Target, phosphoribosylglycinamide formyltransferase: MSKGRGTGDGGGCPPPPETRPARVAVLLSGRGSNFVALADGCARGEVPAEIVLVLSDRPDAPGLARARERGIPTRVIPRKGLGQQEQERQMVAAVRAAGTEWVCLAGYMRILGAEFVAAFPERILNIHPALLPAFPGREAQRQAFEYGVKVSGCTVHLVDAGCDTGPIVAQRAVPVLDDDTTETLAARILEQEHRAYAEALRLLLTRGWHVEGRRVVFG

Starting minibinder: RMSFEEFVRRTYRNVKDLGMTREQLEDFIMYLFFNFEASEEEIDNYSEYLRRLKRVLDELMEEDRQ

All structures and effects of edits described here are computed predictions, not measurements.

## Design 1: R10I and E23Y

How do R10I and E23Y together affect the favourability of binding?

Prediction: It goes down. In the binder's first helix, R10 forms a salt bridge with the target's E183 while lying near the like-charged R142; isoleucine makes no lasting contact. In the second helix, E23 trades its salt bridge with the target's R66 for a tyrosine that hydrogen-bonds to and rests against that arginine. Either lost charge pair could be responsible. The starting design remains the running best.

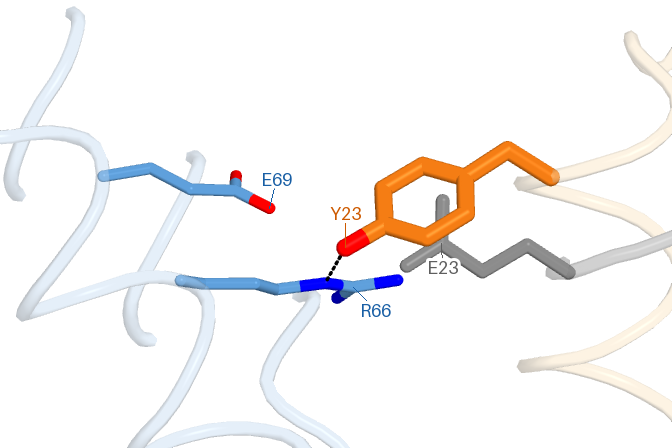
E23Y near the target's R66 and E69, with the old side chain gray, the new one orange and target residues blue. These views use one predicted model apiece and draw its polar contacts as dashes; the discussion ignores those that don't recur across predictions.

## Design 2: Y31R

Which way does affinity move with Y31R?

Prediction: It stays about level. The binder's Y31, in the second helix, lies against the target's R31 and hydrogen-bonds to Q141. Arginine instead forms a salt bridge with the target's E193. Elsewhere, the binder's E23 gains a salt bridge to the target's R31, while D27 loses one to R66. Gains and losses may cancel, and the edit is not kept.

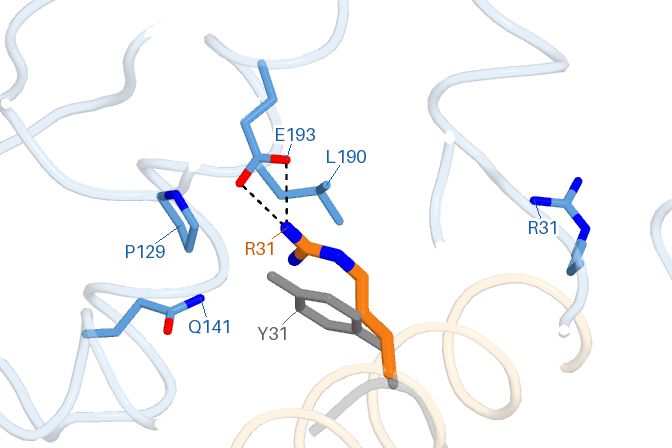
Y31R with the target's R31, Q141 and E193.

## Design 3: L32A

Does L32A reduce the binder's affinity for the target?

Prediction: Yes, sharply. L32, in the second helix, rests against the target's E183. With alanine, the binder cannot be placed on the target with confidence, so its new contacts are unknown. A larger nonpolar side chain may be needed to fill this space or brace the binder. Leucine stays.

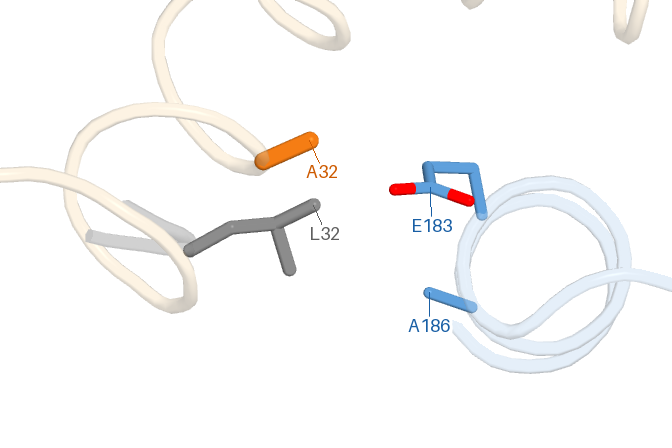
L32A beside the target's E183 and A186.

## Design 4: L18A

What does L18A do to the favourability of binding?

Prediction: It falls steeply. L18, in the loop after the first helix, only grazes the target's T184 and A187, and alanine makes no lasting contact. Small shifts around the target's R58 accompany the edit. These changes hardly explain so large a drop, though leucine might support the binder's own fold. The edit is dropped.

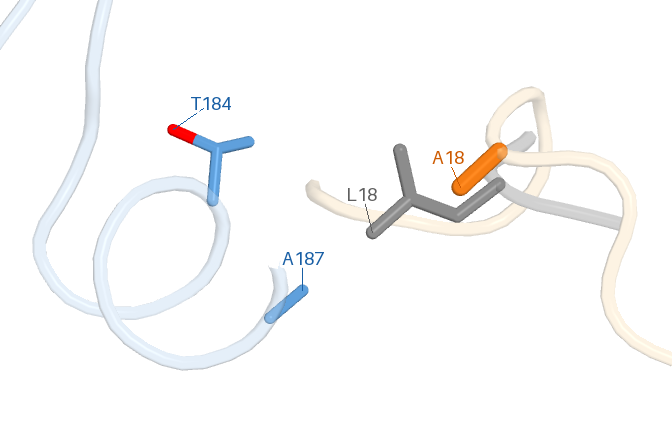
L18A near the target's T184 and A187.

## Design 5: V15T

In which direction does V15T move affinity?

Prediction: It hardly moves. V15, in the first helix, sits against the target's E183, and threonine does the same. Both side chains are small and branched, so shape may matter more here than polarity. The running best keeps valine.

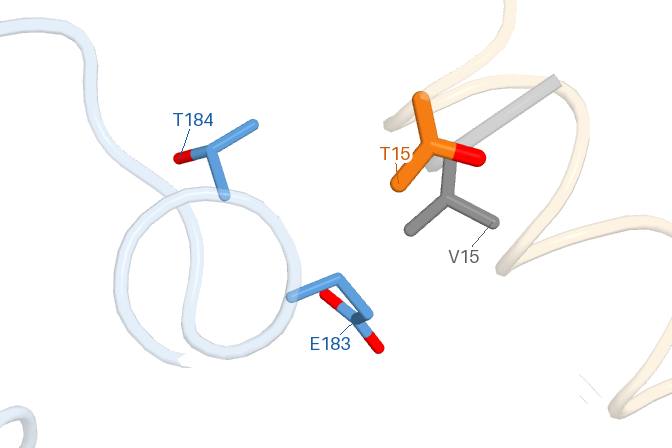
V15T beside the target's E183 and T184.

## Design 6: R10E and S47G

Do R10E and S47G together weaken binding?

Prediction: No, they leave it about as it is. Glutamate at binder position 10 gives up both the salt bridge to the target's E183 and the unfavourable closeness to R142. In the third helix, glycine loses S47's side-chain hydrogen bond to the target's D60 but retains the backbone one. Neither lost bond seems essential, although the edits could offset each other. Neither is carried forward.

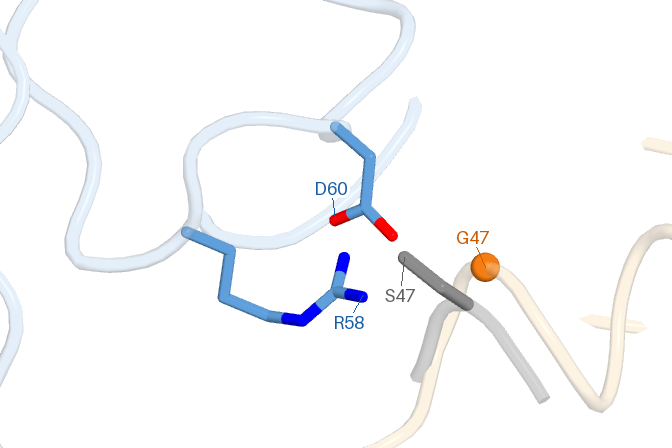
S47G with the target's R58 and D60.

## Design 7: L50E

How is the favourability of binding affected by L50E?

Prediction: It goes up. L50, in the third helix, has no lasting contact with the target, whereas glutamate forms a salt bridge with the target's R31. The binder's E26 and D27 now pair with that arginine too, while Y31 stops resting against it. Surrounding the positive side chain with carboxylates plausibly accounts for the gain. This design becomes the running best.

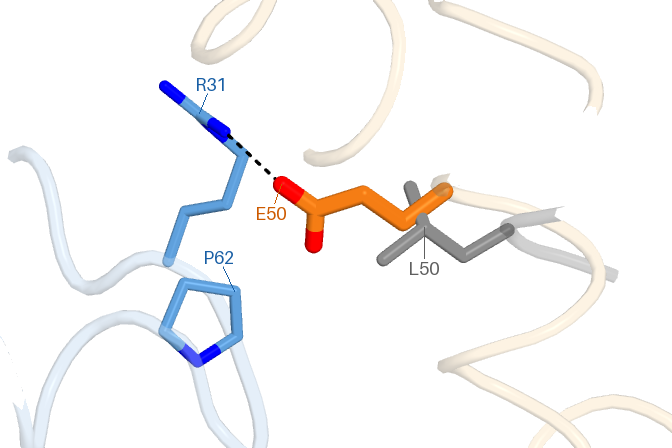
L50E with the target's R31 and P62.

## Design 8: M30L

Where does affinity go with M30L?

Prediction: Downward. M30, in the second helix, lies against the target's R31. Leucine does too, and the binder's D27 also settles against that arginine, so the contacts do not explain the decline. Unbranched, flexible methionine may simply fit better. It stays.

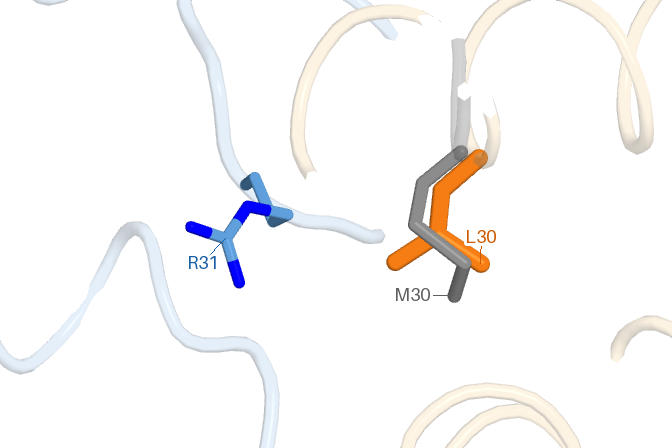
M30L beside the target's R31.

## Design 9: R10K and E26F

Do R10K and E26F together lower affinity?

Prediction: Yes, by a large margin. Lysine preserves the salt bridge from binder position 10 to the target's E183. In the second helix, phenylalanine lies against the target's R31 but cannot replace E26's salt bridge to it. Contacts with the target's S33, R66 and M109 also go. E26F is the likelier cause, since it removes an acid beside R31, but it is not tested alone. Both edits are discarded.

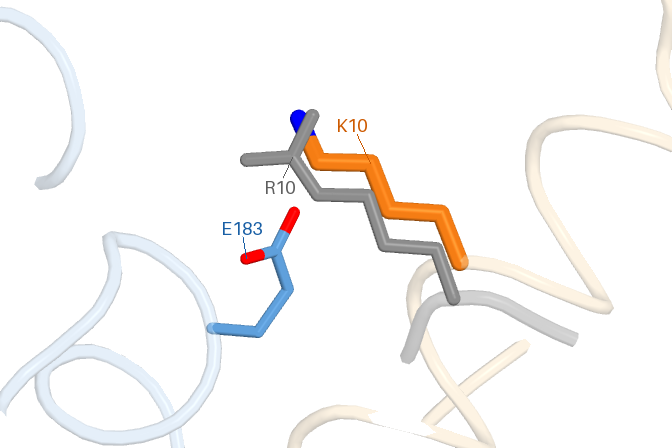
R10K beside the target's E183.

## Design 10: D44F

How does the favourability of binding respond to D44F?

Prediction: It drops sharply. D44, in the third helix, forms a salt bridge with the target's R110 and a backbone hydrogen bond with R58. Phenylalanine keeps the backbone bond and leans on R58, but the salt bridge disappears. Farther off, the binder's Y31 loses the target's L190 and E193. An acid appears to suit this arginine-rich patch better than a ring, and D44 is retained.

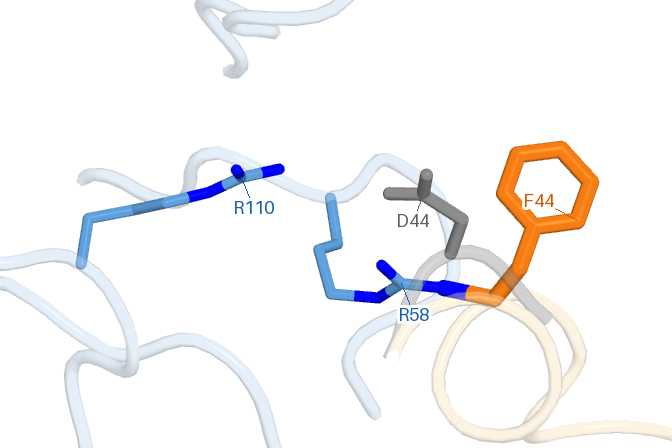
D44F with the target's R58 and R110.

## Design 11: Y46R

Which way does Y46R shift affinity?

Prediction: Downward. Y46, in the third helix, fits against the target's G30, R58, P62 and M109 and hydrogen-bonds to the backbone of R31. Arginine still meets G30 and bonds to the backbone of S29, but loses the rest. A broad ring probably fills this site better, and positive charge may be unwelcome among the target's arginines. Tyrosine stays.

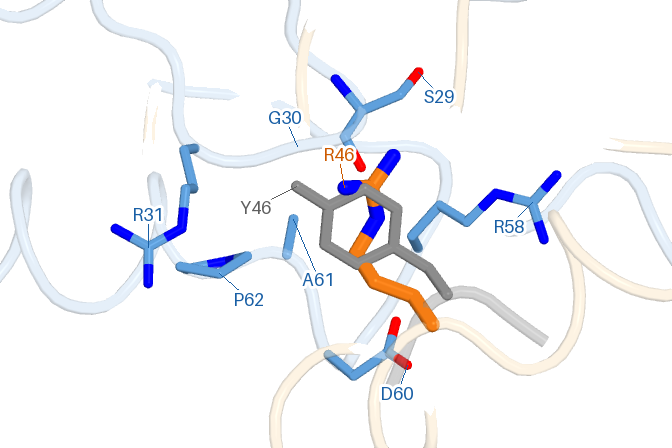
Y46R among the target's S29, G30, R31, R58 and P62.

## Design 12: E50A

Does E50A reduce affinity?

Prediction: Yes, it does. Alanine removes the salt bridge from the binder's E50 to the target's R31 and makes no lasting contact of its own. The binder's E26 loses its bridge to that arginine as well. This suggests that the earlier gain comes from adding glutamate rather than merely removing leucine. E50 remains.

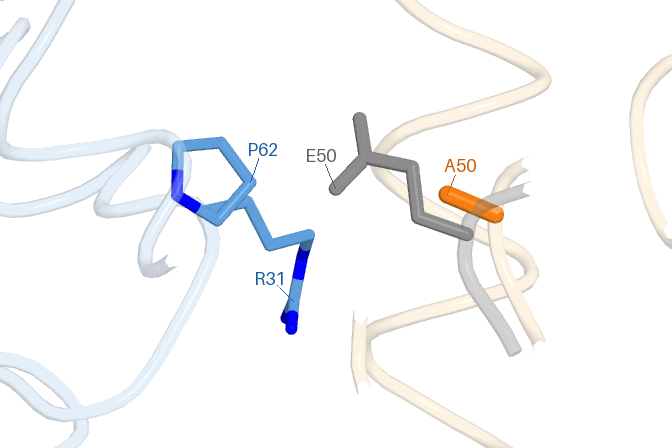
E50A near the target's R31 and P62.

## Design 13: E23M

What effect does E23M have on the favourability of binding?

Prediction: It falls a long way. The binder's E23 lies against the target's R66 and forms a salt bridge with it, while methionine only brushes it. Contacts with the target's S33, E183 and E193 are lost elsewhere. Together with the design containing E23Y, this points to a preference for negative charge opposite R66. The edit is not kept.

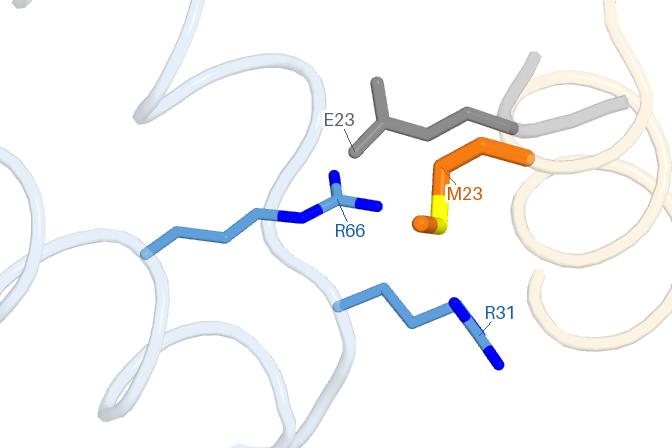
E23M with the target's R31 and R66.

## Design 14: E50Q

In which direction does affinity move with E50Q?

Prediction: Downward. Glutamine resembles the binder's E50 in size but has no charge. It loses the salt bridge to the target's R31 and just skims P62, and the binder's E26 and D27 lose their bridges to R31 too. Since leucine, alanine and glutamine all trail glutamate, charge is probably what counts here. The running best is unchanged.

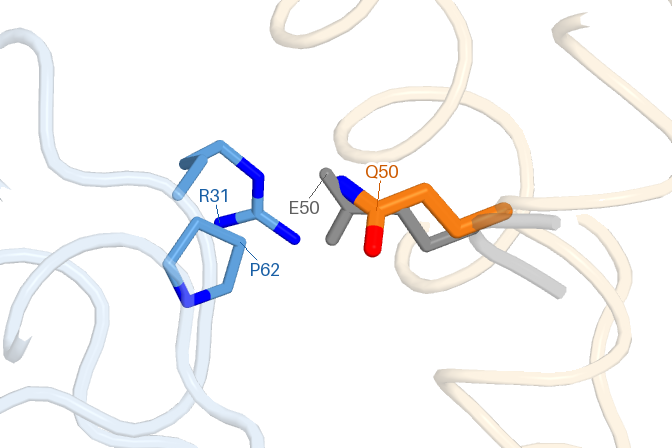
E50Q near the target's R31 and P62.

## Design 15: L32M and F36E

Do L32M and F36E together weaken binding?

Prediction: No, they strengthen it. Both sit in the binder's second helix. L32 rests against the target's E183, whereas methionine meets A186 and retains the nonpolar bulk that alanine lacks. F36 lies against the target's E139, Q141, R142 and T182; glutamate lies against R138 and E139, where nearby arginines may welcome an acid. Neither edit can be credited separately. Both enter the running best.

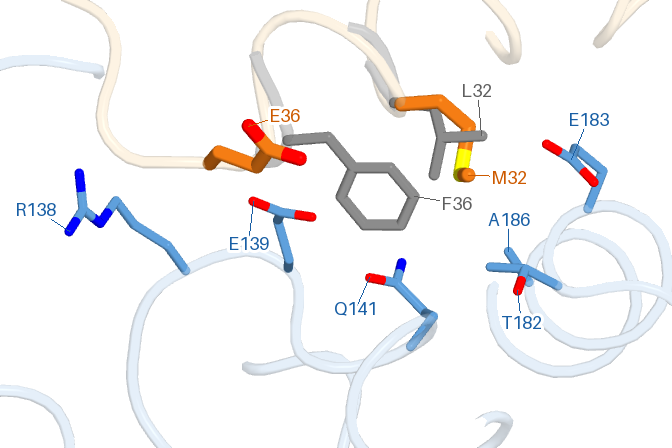
L32M and F36E near the target's R138, E139, E183 and A186, with the old binder laid onto the new pose.

## Design 16: E37M

How is the favourability of binding affected by E37M?

Prediction: It goes up. E37, at the end of the second helix, rests against the target's R138, which methionine only grazes. Meanwhile, the binder's F34 gains contact with the target's S29 and G30 and a backbone hydrogen bond with R138, although a few contacts elsewhere are lost. The benefit may therefore be indirect, arising from how the helix settles. This is the new running best.

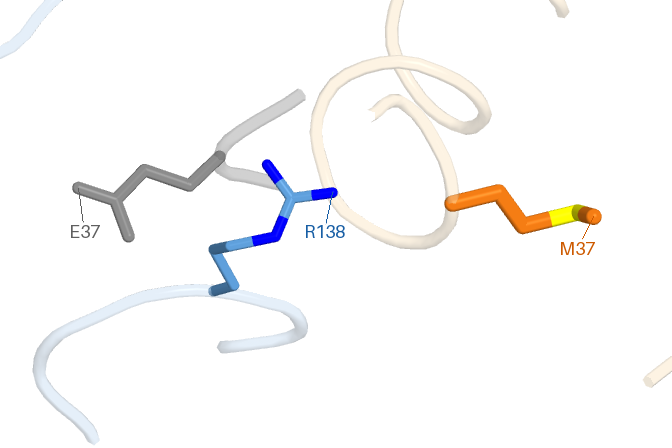
E37M near the target's R138, with the old binder laid onto the new pose.

## Design 17: E36M

Which way does affinity move with E36M?

Prediction: Downward. In the running best, the binder's E36 lies against the target's E139 and R142 and forms a salt bridge with R142. Methionine keeps only the E139 contact, and the binder's F34 loses the target's S29 and G30. The charge pair probably helps seat this end of the helix. Glutamate stays.

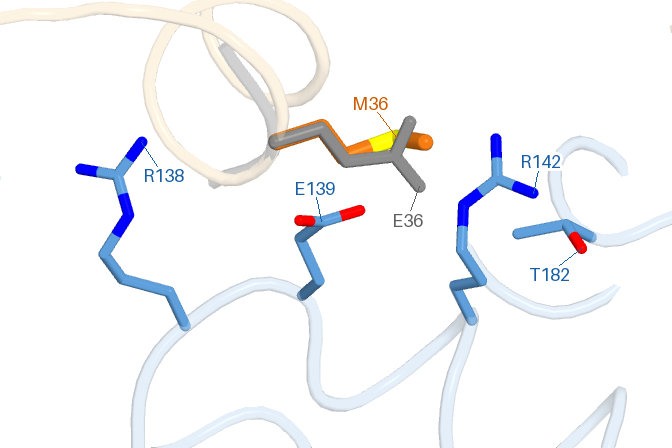
E36M with the target's R138, E139, R142 and T182.

## The overall best

Design 16 is the overall best, carrying L32M, F36E, E37M and L50E. Its modelled interface is confident, and it is predicted to bind far better than the starting design.

Final sequence: RMSFEEFVRRTYRNVKDLGMTREQLEDFIMYMFFNEMASEEEIDNYSEYERRLKRVLDELMEEDRQ

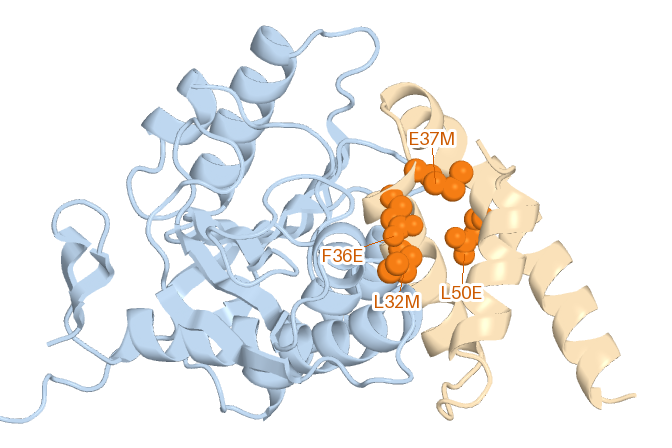
The final complex, with the target pale blue, the binder pale orange and the side chains that differ from the start as orange spheres.

## What this target wants

The predictions favour acids facing the target's arginines: binder E23 and D27 at R66; E26, D27 and E50 at R31; D44 at R110; and E36 at R142. The case is clearest at position 50, where even glutamine falls short. Placement matters, since methionine is preferred to glutamate at position 37.

They also favour a broad ring at binder position 46, against the target's G30 and P62, methionine at 30, and sizeable nonpolar side chains at 18 and 32. The binder's F28 and F34 add modelled contacts around the target's A186 and M109 respectively, though neither is varied. Positions 15 and 31 tolerate the substitutions tried, as do 10 and 47 when changed together to glutamate and glycine.

The predictions argue against neutralising the acids at binder positions 23, 36, 44 and 50, and probably 26, against putting arginine at 46, and against trimming 18 or 32 to alanine.